Designing an antibody Fv against Arabidopsis MTERF1

The target was the chloroplastic transcription termination factor MTEF1 (MTERF1) of Arabidopsis thaliana.

Target sequence: AGETSDTGILFREKLIYLQDLNVDPHKALRVNPSLRSAPISSVVSVETLLSSTGLSRPAVGRILDMFPDLLTSDPESEILPVLRFLSNEISISEQDIPKSISRCPRLLISSVDYQLRPALTFLKTLGFVGRDTITSRNTVLLVSNVERTLIPKIEYLEEGLGFTREEVAKMVVRSPALLTYSVDNNLVPKVEFFIEEMRGDVKELKRFPQYFSFSLERKIKPRHRLLKEHGILMPLSEMLKVSDGQFNHWLLELRLRSAERR

Starting heavy and light chains, each numbered sequentially: VH: QVQLVESGGGVVRPGRSLRLSCAASGFTFDNYDINWVRQAPGKGLEWVAIISWDGSNKYYRDSVKGRFTISRDDSKNTLYLQMNSLRTEDTAVYYCARHPYIWSGYRTFGMDVWGLGTTVTVSS VL: DIVMTQSPLSLSVTPGEPASISCRSSQSLLYSNGYNYLDWYLQKPGHSPQLLIYWGSYRASGVPDRFSGSGSGTEYTLKISRVEAEDVGVYYCMQALQTPFTFGQGTKLEIK

Here is the predicted structure of the unmutated complex.
Amino acid sequence: AGETSDTGILFREKLIYLQDLNVDPHKALRVNPSLRSAPISSVVSVETLLSSTGLSRPAVGRILDMFPDLLTSDPESEILPVLRFLSNEISISEQDIPKSISRCPRLLISSVDYQLRPALTFLKTLGFVGRDTITSRNTVLLVSNVERTLIPKIEYLEEGLGFTREEVAKMVVRSPALLTYSVDNNLVPKVEFFIEEMRGDVKELKRFPQYFSFSLERKIKPRHRLLKEHGILMPLSEMLKVSDGQFNHWLLELRLRSAERR
Amino acid sequence: QVQLVESGGGVVRPGRSLRLSCAASGFTFDNYDINWVRQAPGKGLEWVAIISWDGSNKYYRDSVKGRFTISRDDSKNTLYLQMNSLRTEDTAVYYCARHPYIWSGYRTFGMDVWGLGTTVTVSS
Amino acid sequence: DIVMTQSPLSLSVTPGEPASISCRSSQSLLYSNGYNYLDWYLQKPGHSPQLLIYWGSYRASGVPDRFSGSGSGTEYTLKISRVEAEDVGVYYCMQALQTPFTFGQGTKLEIK
């Protein structure tokens, strides 16, 4: 059946179809060798389902180029359950479904039963409920493995900073991006700099968890150095929430006031 | 095997009611939007109604609004068309037809599986 | 309602020769997502309709490659590169952009 439908000429049609959709056929075949033997009708059925959500054809192409394994997915058994999960269990509106997919295409290759629902259940235990529930803007949290990714980040914030589980839960609900940062490459270096170089009080990180969203090398370190050079003490929120231009303007004003008192 | 089978047609007088059924098999019924399409004797195809996969959206052609009701019973894999206040103009073969890969009745495309049809005759 | 107009309404073709059917809509069927919401169906004598083409040019599963669709906006064409005896029947275009969905009048294809 599949062997006779995908010989020579039919294979070329499949490659032309992918090119017309702006999917790199060589990359797609390298990533997903099963695509070679897949009927073109099966491949087209994936585009059909994705476009039915309201995604534009360019957006569909971009998603399929990013995740070529989707090209051989069964739309009804593997993709549609994800869409229904987003609509029924996350309560994302029909208008917002294509936006959520565009923001996190990895949702489409994730098992509802083994990945998305367990992640949602865990996030609810942290307080992602009611007004603070998962929305179309932070569905990326749902593609993180609970045991290998989410729990280790929670445990680092508890043990590394000395906060209770309740305190950490409140922090992550207020700043969900915390659950997207690498422990080793983001959280640890920023905590070490804050405690060791800035001599900071970890309670301030609890009040201003957005600290972890700022570049250590491009913003945190340069601004700390400037404040230290001029003997200025400033809360993290005032130090980091402003543009470089506004920060430098305020620093100049503070320096002028200091000079006038001398 | 993917299949749709209509039943419930018959001969009735104007003003009477009929209920058509469409039994689905060989596929997951509650994943699909389903349409009713009719064809008067010697005439072309005419779309009648659609119901979404979850039953939340129903749309009708103007000439049947208020008289016809589309519904589905997912536990029985069955689509229904309740036809009230029938007119001679409703005489036709009625087909049910599914929409592939159901997300929404909005922006529908391609009816890929059709039933064999059931005949409704409205005459005095 | 979007009016769909087919031409010709009847076509008689010698086996092995090409055939072409046109379909025009009263409004553009090209939606903002880049797809044309136009289907083609074939109803063979004594049978229910079967889907040939959706979105103007996408061939349905199991449809021979001698069938092709083209066009965009308001003008669409179904072509059969080599007509076979099994292709006899009535061809309908249908717009699937908005309810009520509407069919063309049909084109009867016969073999000479």

All structures and outcomes here were predicted by computation, and none was checked by experiment.

In round 1, predicted affinity for the heavy D33G+Y106R+R107Y variant stayed as poor as at the start. The swaps removed a negative charge from CDR-H1 and exchanged two neighbours in CDR-H3. Neither version could be placed reliably on the target, and the starting design remained the parent sequence.

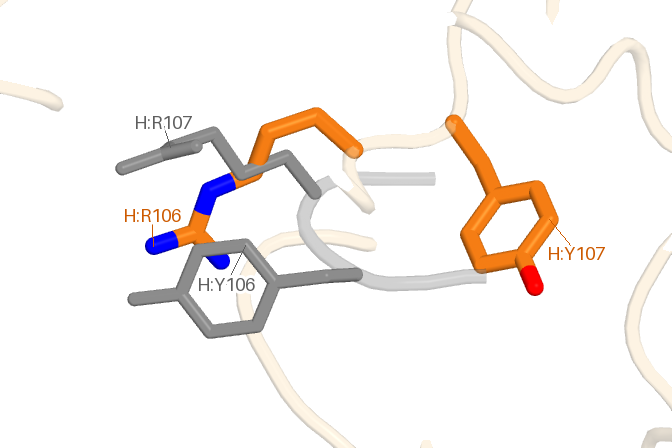
Heavy Y106R+R107Y, with the old binder overlaid on the new pose, old side chains gray and new ones orange; target residues, otherwise blue, are too distant to appear. Each close-up shows one of several predicted models, with close polar atoms joined by dashes; the discussion ignores those that don't recur across predictions.

In round 2, with heavy D33G+S56Y in place, the binder was predicted to outbind the parent sequence by far. It now adopted a credible pose, although neither new residue kept in contact with the target. Losing the aspartate may have helped the loops settle, but that swap had not sufficed in round 1. Both swaps were carried forward.

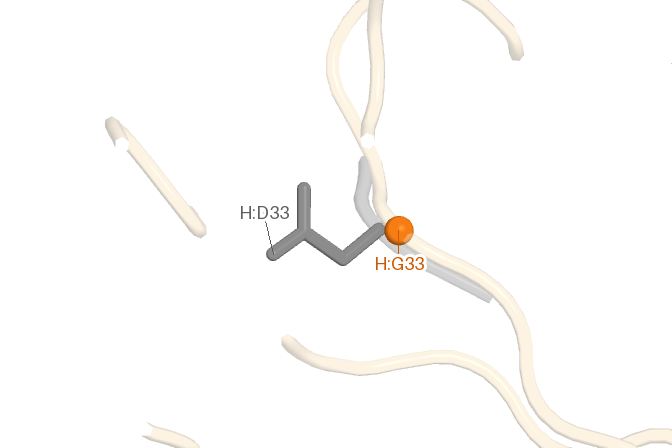
Heavy D33G, with no target residue near enough to draw.

In round 3, with heavy Y56S and light A96H+T99Y, the modelled binder held the target about as firmly as before. None of these positions made steady contact before or after. Heavy Y101 lost a backbone hydrogen bond to target S52 at little apparent cost, and the parent sequence stood.

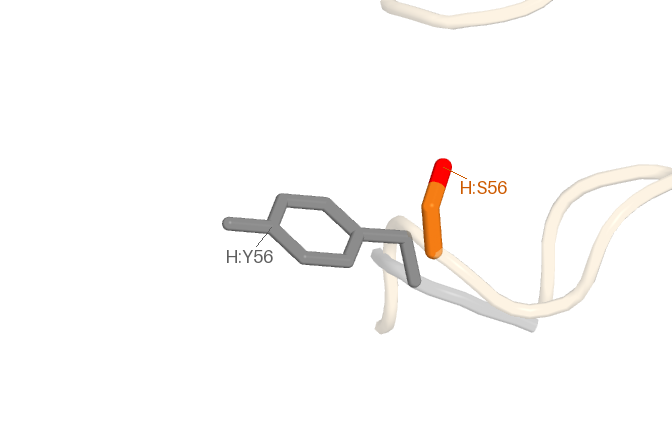
Heavy Y56S, with no target residue in range.

In round 4, heavy N31Y+W103Y+G105N and light Y35N+Y58H greatly hindered predicted binding. In the parent sequence, heavy N31 hydrogen-bonded to target E76 and R84, heavy W103 lay against target T53, L83, S87 and I97, and the heavy G105 backbone bonded to target E94. Light Y35 hydrogen-bonded to target E47 and S51, and light Y58 to target E47 and R57. Changing all five left no reliable pose, so the set was dropped, with no way to single out a culprit.

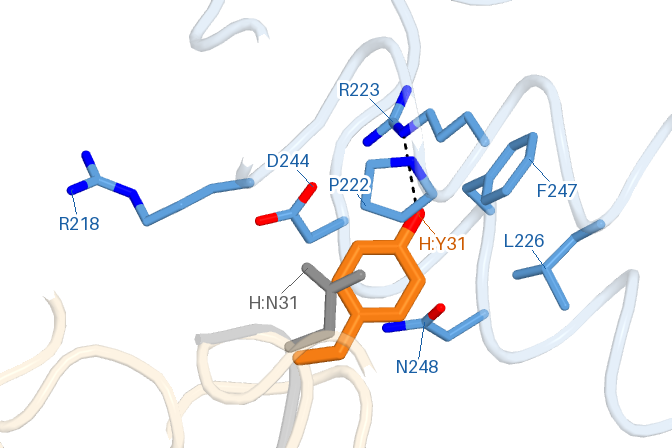
Heavy N31Y, with the old binder overlaid on the new pose, beside target residues including R218, R223 and F247.

In round 5, a binder carrying heavy Y32I and light Y58Q was expected to lose much of its affinity. Heavy Y32 had both rested on and hydrogen-bonded to target E76, while light Y58 had covered target V44 and E47. Tyrosine offers a glutamate a ring to lie against and a hydroxyl to bond with, and losing one or both tyrosines probably explained why the pose became uncertain. Neither swap was kept.

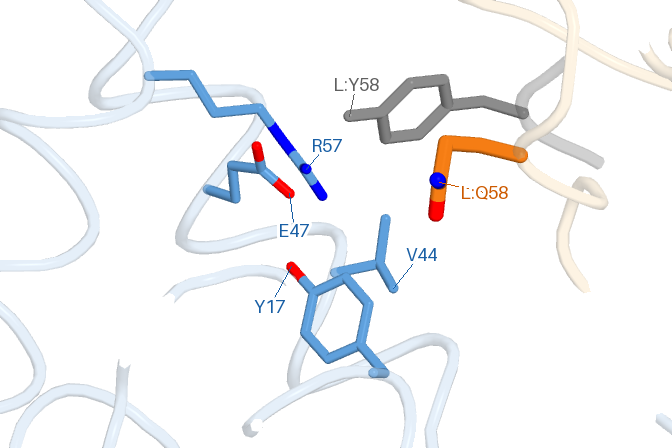
Light Y58Q with target Y17, V44, E47 and R57.

In round 6, with heavy Y56S+G110A+M111F+V113I and light S32E in place, the target was predicted to be engaged better than by the parent sequence. The contacts did not explain this: none of the five touched the target consistently, and light Y35 lost its packing against target E47. The three CDR-H3 swaps may have supported that loop's shape. All five were adopted, and the return to heavy S56 suggested that tyrosine there was dispensable.

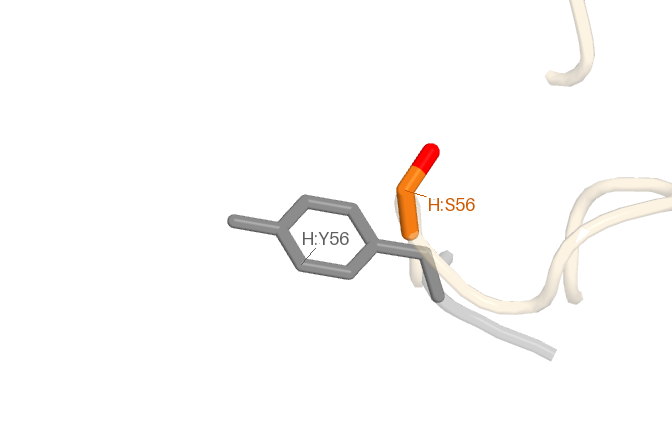
Heavy Y56S, too far from the target for any of its residues to appear.

In round 7, predicted affinity for the light Y58W variant stayed about the same. Tryptophan preserved the packing against target V44 and E47 but gave up the hydrogen bonds to target E47 and R57. The aromatic ring may therefore have mattered more than the hydroxyl, though new contacts between heavy I102 and target L83 and R84 could have compensated. The tyrosine was retained.

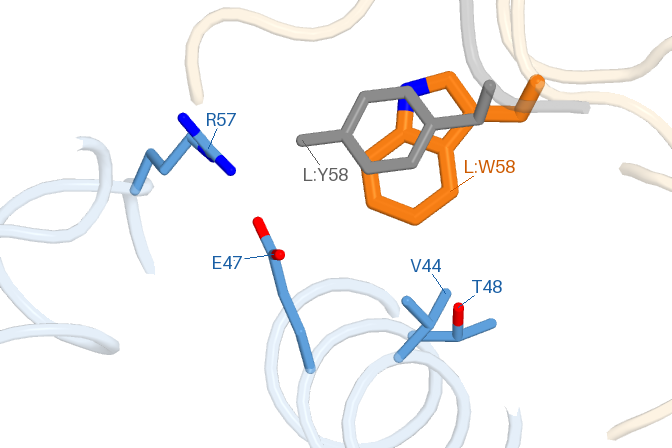
Light Y58W with target V44, E47, T48 and R57.

In round 8, with heavy I102W+W103K and light E32S, the modelled binder underperformed the parent sequence. Heavy K103 formed a salt bridge with target E94 but lost the tryptophan's contacts with target T53, L83, S87 and I97. The other two positions had no lasting contact. Among several shifts elsewhere, heavy D30 lost its salt bridge to target R84. The new charge pair apparently could not offset the losses, and the swaps were discarded.

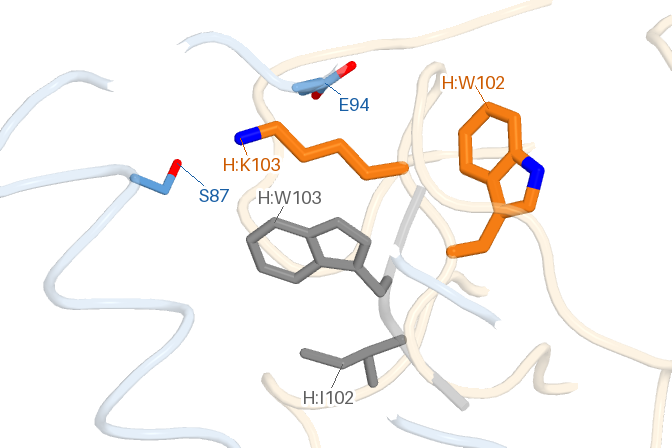
Heavy I102W+W103K, with the old binder overlaid on the new pose, near target S87 and E94.

In round 9, heavy K58I+Y101W+W103F helped predicted binding. Heavy Y101 had touched only target L49, whereas tryptophan spread across target T48, L49, P75 and E76, hydrogen-bonded to that glutamate, and bonded through its backbone to target S52. Heavy F103 kept only the contact with target T53, and heavy position 58 made no steady contact either way. The larger ring at heavy 101, with its own hydrogen-bond donor, plausibly suited this partly nonpolar, partly acidic patch, but it was never tested alone. All three swaps entered the parent sequence.

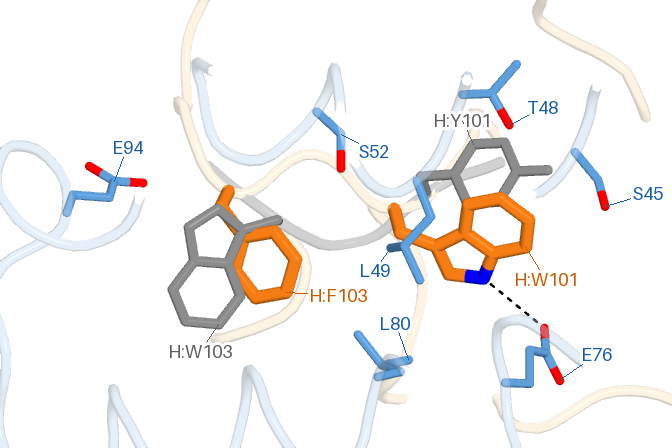
Heavy Y101W+W103F among target residues including T48, L49, S52 and E76.

In round 10, the binder's affinity was expected to hold roughly steady with heavy D54N. The aspartate had made no regular contact, and the neutral amide only grazed target S87, suggesting that charge mattered little here. Heavy T28 gained a hydrogen bond to target E76 while heavy S104 lost one to target E94. The swap was not kept.

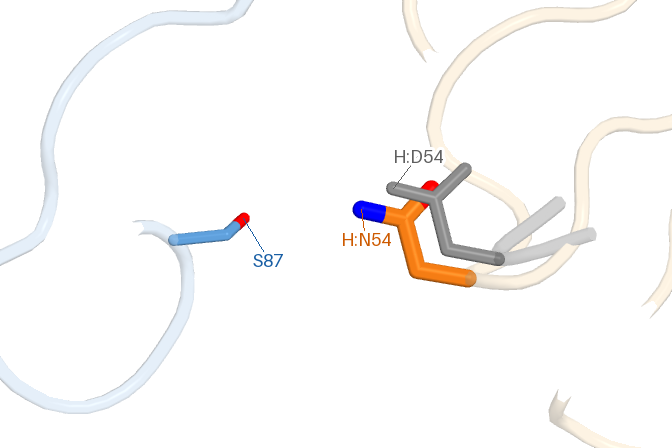
Heavy D54N beside target S87.

In round 11, with light E32S+G56A in place, the target was engaged about as well as by the parent sequence in the prediction. Neither position held on to the target before or after. The heavy S104 backbone traded its bond to target E94 for one to target G54, perhaps an even exchange. The parent sequence stood.

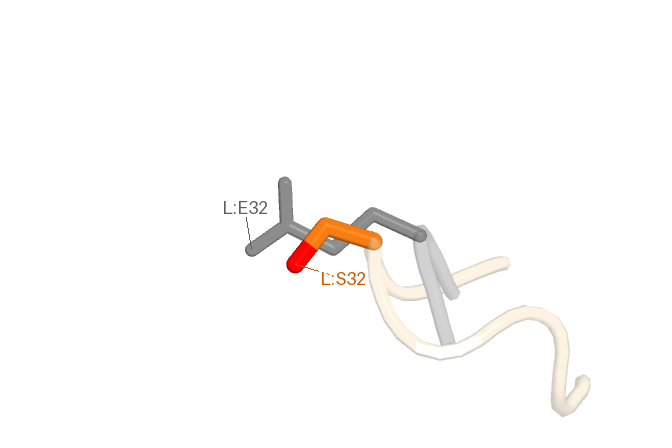
Light E32S, with no target residue close enough to show.

In round 12, predicted affinity for the heavy N31Y variant went down. Asparagine had touched target L80 and hydrogen-bonded to target R84. Tyrosine leaned on both but lost the bond, and contacts gained elsewhere did not rescue it. This lone swap suggested that a small polar amide suited the arginine better than a bulky ring, and asparagine stayed.

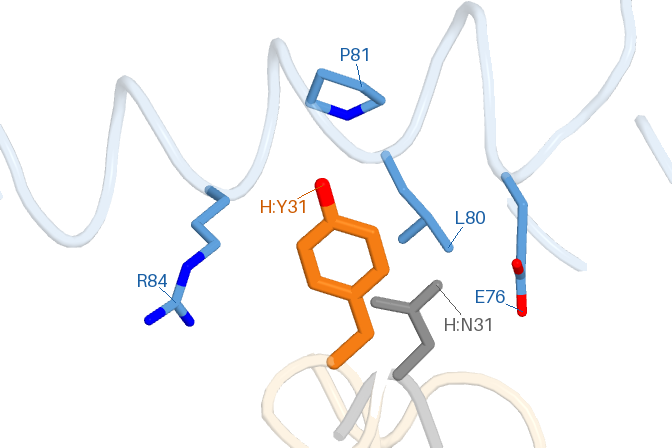
Heavy N31Y with target E76, L80, P81 and R84.

In round 13, with heavy S104T+Y106K, the binder was computed to roughly match the parent sequence. Serine's backbone bond to target E94 gave way to a glancing contact from threonine, so that bond seemed inessential. Heavy position 106 had no stable target partner as either residue, and neither swap was adopted.

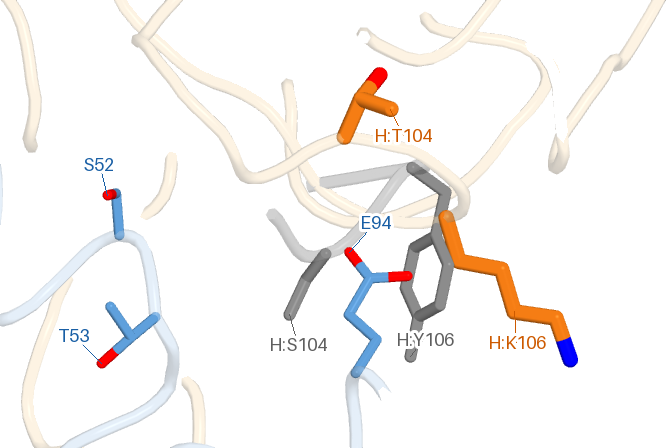
Heavy S104T+Y106K with target S52, T53 and E94.

In round 14, with heavy Y106K alone, the modelled binder held the target about as firmly as the parent sequence did. Lysine again found no steady partner. Heavy T28 gained a bond to target E76, while heavy Y32 lost its packing there and heavy S104 lost its bond to target E94. The swap was left behind.

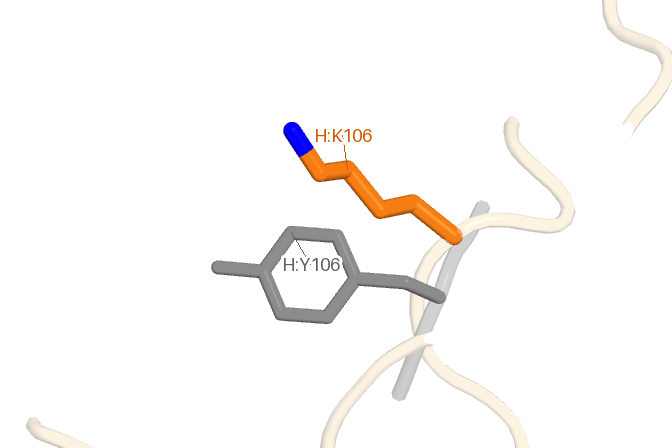
Heavy Y106K, with no target residue within drawing range.

The best design overall came from round 9. It carried heavy D33G+K58I+Y101W+W103F+G110A+M111F+V113I and light S32E, and was predicted to bind far better than the start, with moderate confidence in its interface.

Final sequences: VH: QVQLVESGGGVVRPGRSLRLSCAASGFTFDNYGINWVRQAPGKGLEWVAIISWDGSNIYYRDSVKGRFTISRDDSKNTLYLQMNSLRTEDTAVYYCARHPWIFSGYRTFAFDIWGLGTTVTVSS VL: DIVMTQSPLSLSVTPGEPASISCRSSQSLLYENGYNYLDWYLQKPGHSPQLLIYWGSYRASGVPDRFSGSGSGTEYTLKISRVEAEDVGVYYCMQALQTPFTFGQGTKLEIK

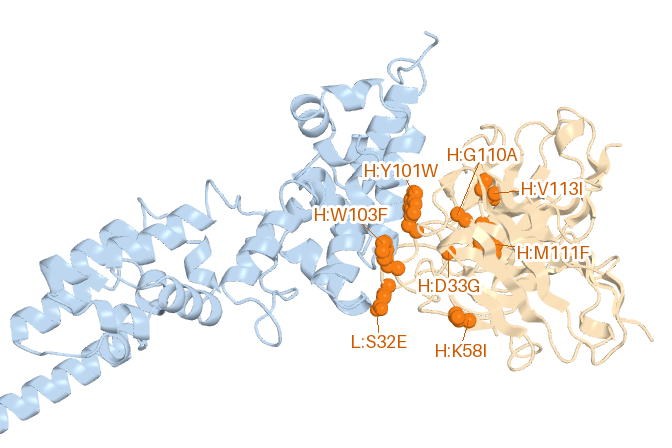
The final complex, with the target pale blue, the binder pale orange and side chains changed from the start as orange spheres.

On this largely helical site, the predictions favored aromatic side chains backed by polar contacts. Heavy W101 covered target T48, L49 and P75 and shared target E76 with heavy Y32. Heavy F109 and light W55 met target T48, while light Y35 and Y58 engaged target E47 and R57. Tryptophan was tolerated at light 58, and both tryptophan and phenylalanine served at heavy 103. Target R84 was matched by acidic heavy D30, the small amide of heavy N31 and the ring of heavy W53.

The predictions also favored keeping the sets containing heavy D33G and G110A+M111F+V113I, although those residues made no steady contact. They argued against tyrosine at heavy 31 and, less certainly because the swaps came in groups, against giving up the rings at heavy 32 and 103 or light 35 and 58.